Researcher: The target is Protein yippee-like 3, from Clupeocephala. Where does the 93-residue minibinder sit on it?

Target sequence: MVKLTKAKTFQAYLDSCHRRYSCVHCRAHLANHDDLISKSFQGSQGRAYLFNSVVNVGCGPAEERLLLTGLHAVADIYCENCHTTLGWKYEQAFELSQKYKEGKYIIELSHMIKDNGWD

Starting binder: GEAAFVASLRRILAEGRRVLRRIERSGDEARDEELFAEIERLADELTRALQEKGAAAGLSVEIHHRMIAENDELLDRSDELEDRKAARRAARQ

Backbone model:
């Protein structure tokens, strides 16, 4: 008899997502590809993606930071399952051209992998 | 000025599209990896230029967003091609 030995390891699952992104370290599901807004972002460790929504992600306190694109209020974000740093959440953007980022999440590519449904 | 800056961004995009076409014609996996990396470097160059120089160049909100969208299109096409090549390799196993 074959037994299933794997228990759930994180709170939210994106099992029905055609294409998803997962934490590179612990494989917790992070985002649905359908929520990807833009690939044209940079983080501290290279390229980053902007998402409309994410799962299994915790936020630190929001802080005002002067970025090259102007003043923003951002909160660092981390994986709720393994606590690795993932990127940041835009809480507020003060420049008009940057307002589309408000409430959205940046995850750096180095912290995620594509899994499920990418062919 | 703005016009010169936009022209420089469009040159980056044009080079990325040329690299993408080379990958489409290629059957060399090692060469393809180098060319995919080159597209990534070009897309990063455009993104960095927008962040560092866009305001000083006087870029309008509309042009800024248009450059982002064109860069995303290049990256989407590149990622799709990379996925198709990986799937074809797996299917031949």
């Amino acid at each position: 008899m074959v037994k299933l030995t794997k228990a759930k390891t994180f709170q939210a699952y994106l099992d029905s997502c055609h294409r998803r992104y997962s934490c590179v370290h612990c494989r917790a599901h992070l985002a649905n590809h359908d929520d990807l807004i833009s690939k044209s972002f940079q983080g501290s460790q290279g390229r980053a993606y902007l998402f409309n929504s994410v799962v299994n992600v915790g936020c630190g306190p929001a802080e005002e930071r002067l970025l090259l694109t102007g003043l923003h209020a951002v909160a660092d974000i981390y994986c709720e399952n393994c606590h690795t740093t993932l990127g940041w959440k835009y809480e507020q953007a003060f420049e008009l051209s940057q307002k589309y980022k408000e409430g959205k999440y940046i995850i750096e590519l180095s912290h995620m992998i594509k899994d499920n449904g990418w062919d | 000025g703005e016009a010169a800056f936009v022209a420089s961004l469009r040159r980056i995009l044009a080079e990325g599209r040329r690299v993408l076409r080379r990958i489409e014609r290629s059957g060399d996996e090692a060469r393809d990896e180098e060319l995919f990396a080159e597209i990534e470097r070009l897309a990063d160059e455009l993104t960095r230029a927008l962040q560092e120089k866009g305001a000083a160049a006087g870029l309008s909100v509309e042009i800024h967003h248009r450059m982002i969208a064109e860069n995303d299109e290049l990256l989407d096409r590149s990622d799709e091609l990379e996925d198709r090549k990986a799937a074809r390799r797996a299917a031949r196993q």

Modeller: The site includes the target's loop from Ser38 to Gln42, Arg47 and Lys114 on strands, Thr69 in another loop, and a helix bearing Ser97 and Tyr100. The binder faces it with helices 2 and 3. All structures and outcomes here are computer predictions of binding, with nothing measured. Each round makes one swap in the parent sequence, meaning the best binder so far.

Researcher: What happens with Arg48 to Thr, in the binder's helix 2?

Modeller: Predicted affinity is about the same, so the parent sequence stays. Threonine hydrogen-bonds to target Gln42 as arginine does, which suggests this contact needs neither length nor charge.

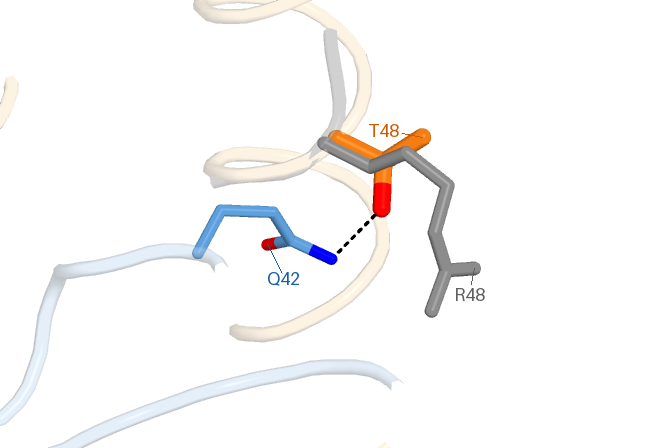
Arg48 to Thr near target Gln42, with the old binder overlaid on the new pose, the old side chain gray, the new one orange and target residues blue. Each close-up shows one of several predicted models, with close polar atoms joined by dashes; a bond that most other predictions lack is treated as absent in the text.

Researcher: And Asp72 to Asn, in helix 3?

Modeller: That is expected to reduce affinity greatly. Aspartate hydrogen-bonds to target Ser38 and Ser40, and to the backbone of Lys39 and Ser40. With asparagine, the binder cannot be placed reliably. The shape is similar, but the charge is gone and a hydrogen-bond donor replaces an acceptor, probably a poor match for that loop.

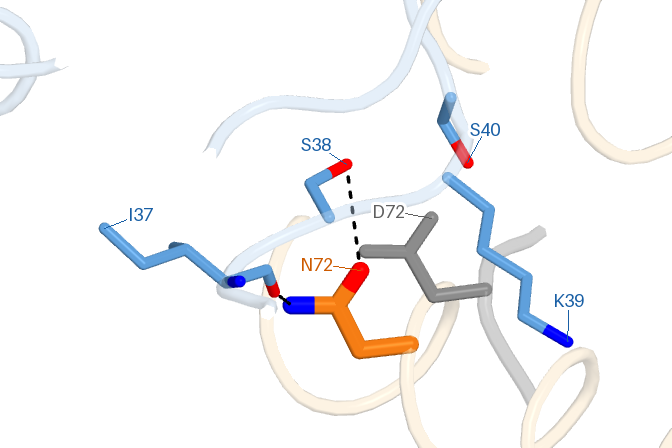
Asp72 to Asn beside target Ile37, Ser38, Lys39 and Ser40.

Researcher: How about Asp72 to Thr?

Modeller: It too is expected to reduce affinity sharply, and the pose is uncertain. One hydroxyl presumably cannot replace the hydrogen bonds that a carboxylate accepts from the target loop.

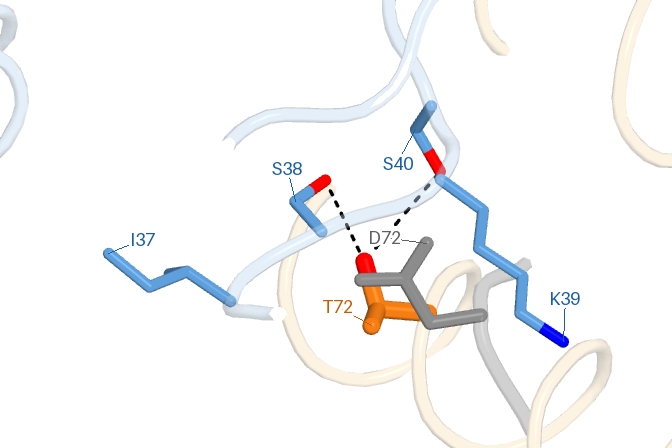
Asp72 to Thr with target residues Ile37 through Ser40.

Researcher: And Asp72 to Met?

Modeller: Again the swap is expected to reduce affinity by a wide margin, with no dependable pose. All three replacements lack the carboxylate, the likeliest common cause, and Asp72 stays.

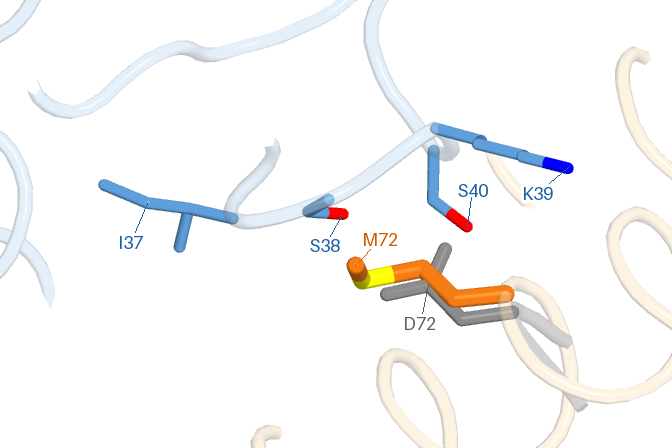
Asp72 to Met, overlaid on the parent's pose, beside target Ile37 through Ser40.

Researcher: What does Ile68 to Asn do on the same helix?

Modeller: It is expected to reduce affinity. Isoleucine rests against target Ser40, while the variant's placement is unclear. A smaller, polar side chain may cover that part of the loop less well.

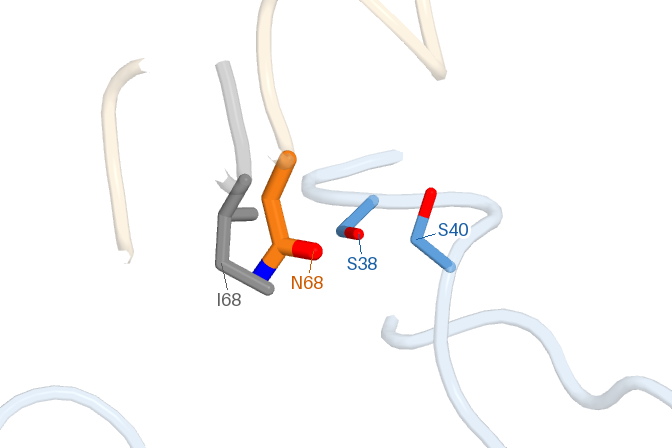
Ile68 to Asn near target Ser38 and Ser40.

Researcher: What about Asp76 to Gln, further along helix 3?

Modeller: Glutamine is expected to reduce affinity. Aspartate forms a salt bridge with target Lys39, which a neutral amide cannot do. That probably explains the loss, though the new pose is too uncertain to inspect.

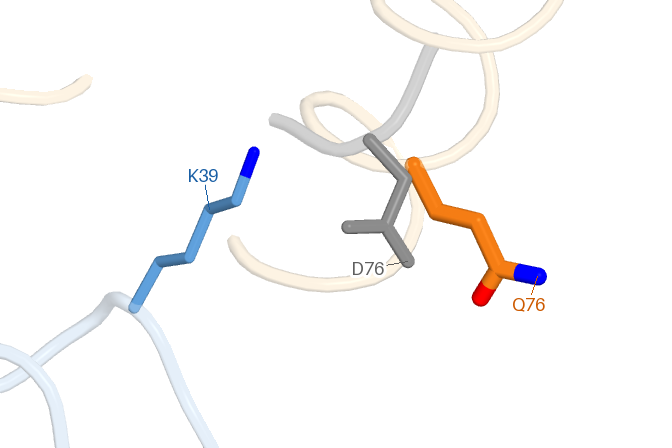
Asp76 to Gln beside target Lys39.

Researcher: And Asp79 to Arg, a turn beyond?

Modeller: This is expected to reduce affinity severely. Asp79 also pairs with target Lys39, so reversing the charge plausibly turns attraction into repulsion. No trustworthy pose emerges.

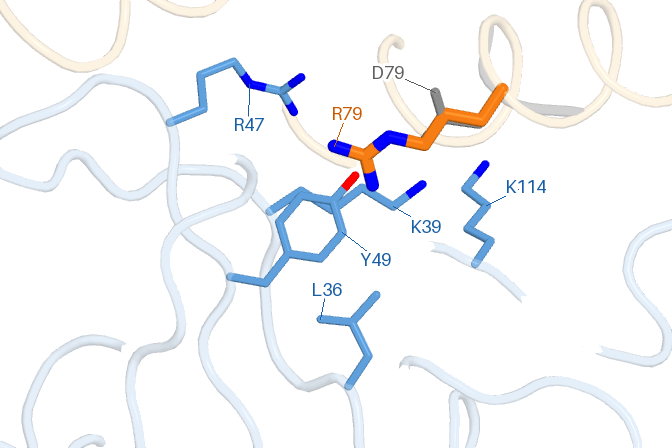
Asp79 to Arg, overlaid on the parent's pose, with target Lys39, Arg47 and Lys114.

Researcher: Back on helix 2, how does Thr47 to Asn fare?

Modeller: The swap is expected to reduce affinity. Threonine lies against target Ser40, and its compact, branched shape may fit there better than an amide. The variant's contacts are unresolved.

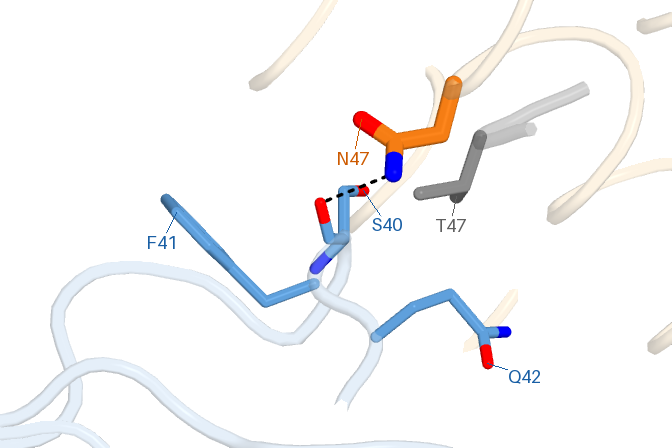
Thr47 to Asn near target Ser40, Phe41 and Gln42.

Researcher: The next round is His64 to Thr, in helix 3. What follows?

Modeller: Affinity is expected to hold roughly steady, and histidine stays. It only grazes target Gln98, and threonine makes no lasting contact, so there seems little to lose.

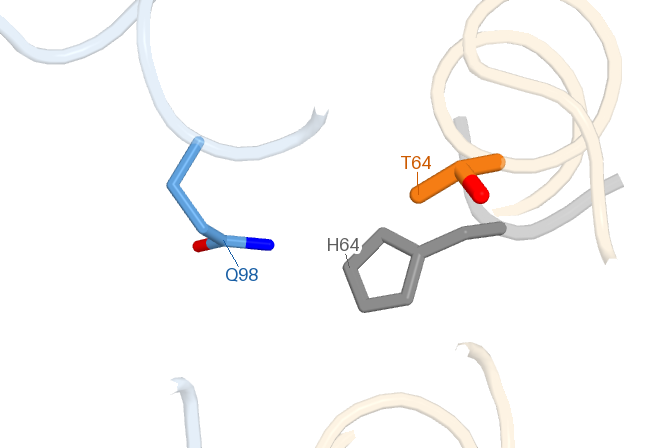
His64 to Thr beside target Gln98.

Researcher: What about Leu75 to Ser, also in helix 3?

Modeller: Serine is expected to reduce affinity. Leucine leans on target Lys39, whereas serine merely brushes Lys39 and Arg47. The binder shifts, and its Asp72 loses the hydrogen bond to the backbone of target Ser40. Leucine's nonpolar bulk may therefore help hold the neighbouring polar contacts in place.

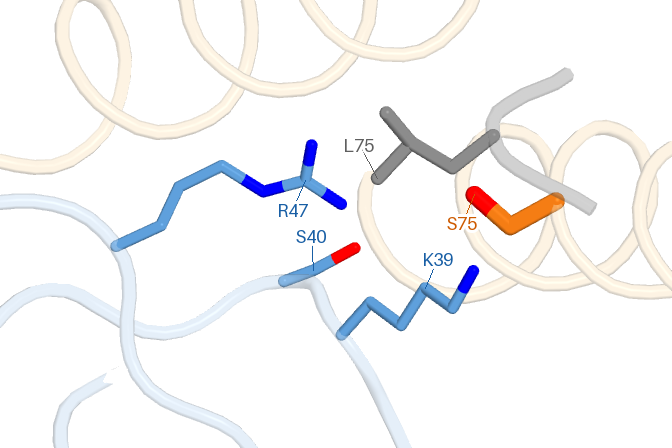
Leu75 to Ser with target Lys39, Ser40 and Arg47.

Researcher: And Thr47 to Gln?

Modeller: That is expected to reduce affinity greatly, and the binder has no reliable placement. Both amides do worse than threonine, the longer one more so, suggesting that room beside target Ser40 is limited.

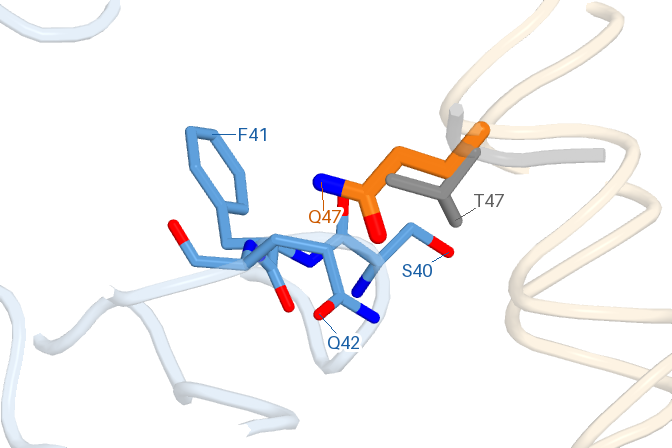
Thr47 to Gln near target Ser40, Phe41 and Gln42.

Researcher: How does Asp76 to Ala compare with the parent sequence?

Modeller: It is expected to reduce affinity. Alanine gives up the salt bridge to target Lys39 and makes no steady contact. The pose moves, also parting binder Asp83 from target Lys114. Together with the glutamine result, this points to a need for negative charge.

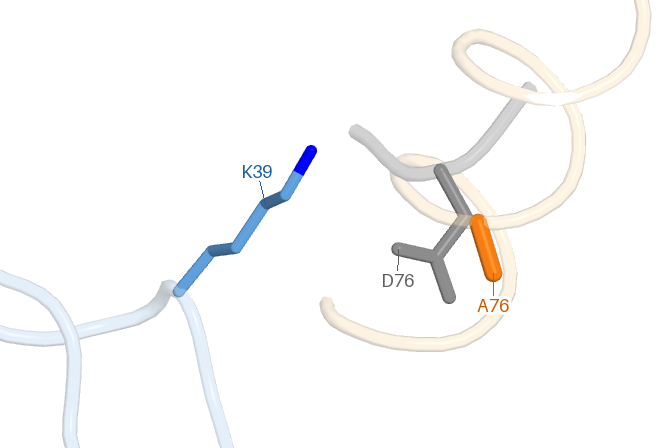
Asp76 to Ala beside target Lys39.

Researcher: What about Asp79 to Glu?

Modeller: Little change in affinity is predicted. Glutamate keeps the salt bridge to target Lys39 and adds one to Lys114, while binder Asp83 loses its own to that lysine. Charge seems to matter more than length here. The parent sequence is still the starting binder.

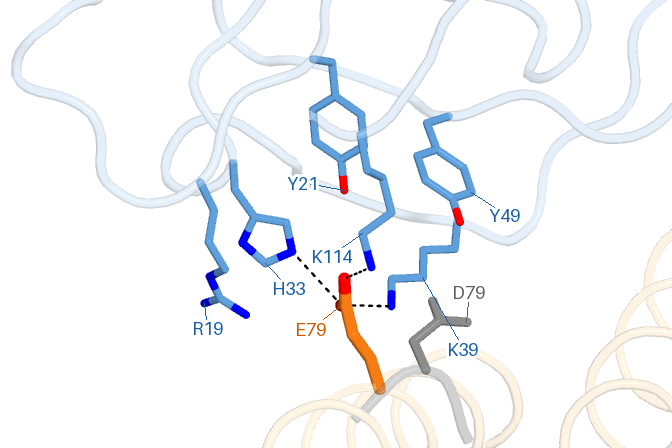
Asp79 to Glu among target residues including Lys39, Tyr49 and Lys114.

Researcher: And Glu40 to Arg, in helix 2?

Modeller: This swap is expected to enhance affinity, and it enters the parent sequence. Glutamate lies against target Arg47 and forms a salt bridge with it. Arginine keeps the packing but brings two positive charges together, so the contacts do not explain the gain.

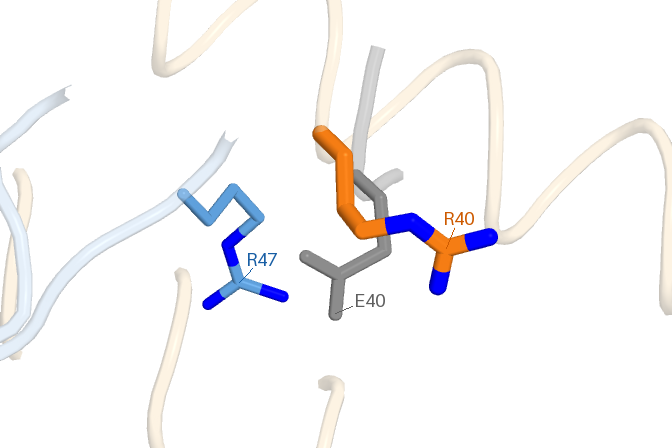
Glu40 to Arg beside target Arg47.

Researcher: What does Glu34 to Arg do on that helix?

Modeller: It leaves predicted affinity essentially unchanged and is not kept. Neither side chain has a persistent contact with the target, which may be why this charge reversal is tolerated.

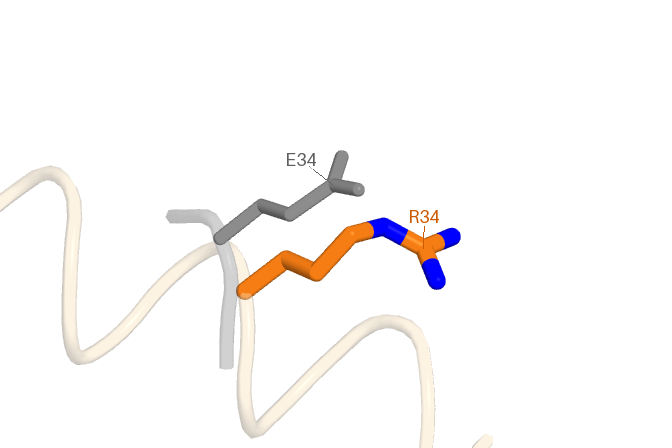
Glu34 to Arg, with no target residue close enough to draw.

Researcher: How about Gln51 to Glu, also in helix 2?

Modeller: Expected affinity is much the same, so glutamine remains. Both residues sit against target Thr69, and their similar shape apparently counts for more than their different charge.

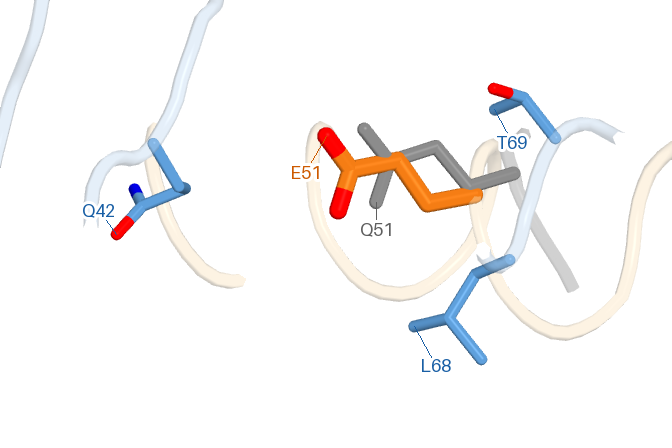
Gln51 to Glu with target Gln42, Leu68 and Thr69.

Researcher: And Arg48 to Tyr?

Modeller: No clear change in affinity is predicted, and arginine stays. In the current parent sequence it only skims target Gln42, and tyrosine skims Gln42 and Leu68. With threonine also tolerated, this position looks permissive.

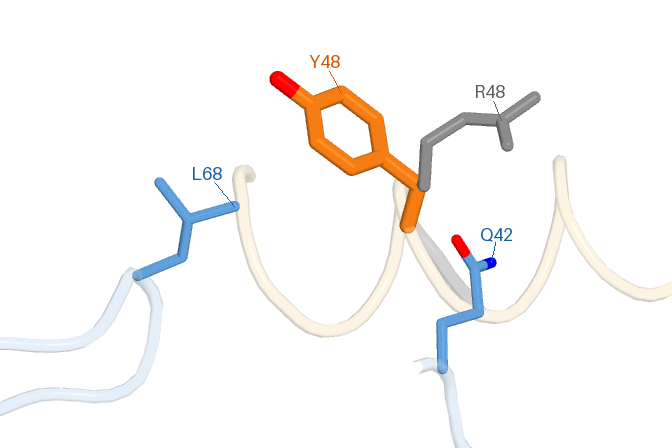
Arg48 to Tyr near target Gln42 and Leu68.

Researcher: What happens with Ala55 to Ile, further along helix 2?

Modeller: Isoleucine is expected to enhance affinity, and it joins Arg40 in the parent sequence. Alanine has no steady contact, whereas isoleucine reaches target Glu95. Binder Glu52 also settles against target Leu68. The larger side chain probably fills a gap, since even a glutamate offers nonpolar carbons to pack against.

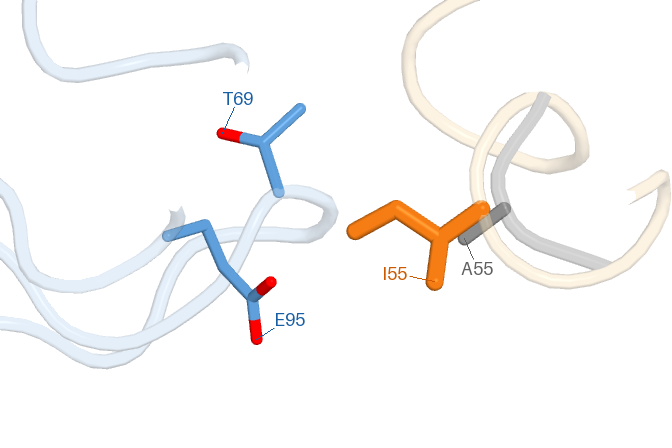
Ala55 to Ile with target Thr69 and Glu95.

Researcher: And His64 to Tyr, in helix 3?

Modeller: That is expected to enhance affinity and is carried forward. In this parent sequence, histidine rests on target Ser97. Tyrosine keeps that contact and adds a hydrogen bond to target Gln98, plausibly through a reach that histidine and threonine lack. Elsewhere, binder Ala87 meets target Asp119, while binder Glu52 leaves target Leu68.

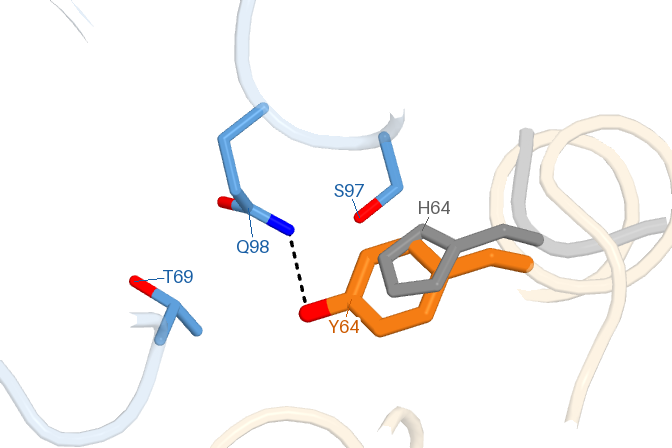
His64 to Tyr near target Thr69, Ser97 and Gln98.

Researcher: Which design ranks best overall?

Modeller: The one combining Glu40 to Arg, Ala55 to Ile and His64 to Tyr. Together they are expected to enhance affinity greatly over the start, and the interface is modelled with confidence.

Final binder: GEAAFVASLRRILAEGRRVLRRIERSGDEARDEELFAEIRRLADELTRALQEKGIAAGLSVEIYHRMIAENDELLDRSDELEDRKAARRAARQ

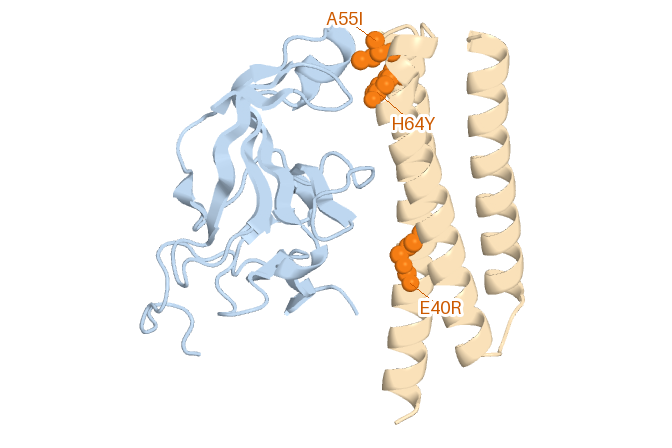
The whole final complex, with the target pale blue, the binder pale orange and the side chains that differ from the start as orange spheres.

Researcher: So what does this target want from a binder?

Modeller: The predictions favor an acidic face on helix 3. Binder Asp72 supplies a carboxylate to the target's Ser38 to Ser40 stretch, while Asp76 and either Asp or Glu at 79 pair with target Lys39. Around these, they favor close packing: compact Thr47 and nonpolar Ile68 against target Ser40, and Leu75 against target Lys39.

Further out, they favor isoleucine at binder position 55, reaching target Thr69 and Glu95, and tyrosine at 64, reaching target Ser97 and Gln98. Arginine is preferred to glutamate at binder position 40, for reasons that remain unclear. Binder positions 34, 48 and 51 tolerate the swaps tried.

The changes to avoid in the binder, on these predictions, are neutralizing Asp72 or Asp76, making position 79 positive, putting an amide at 47, and trading Ile68 or Leu75 for a small polar residue.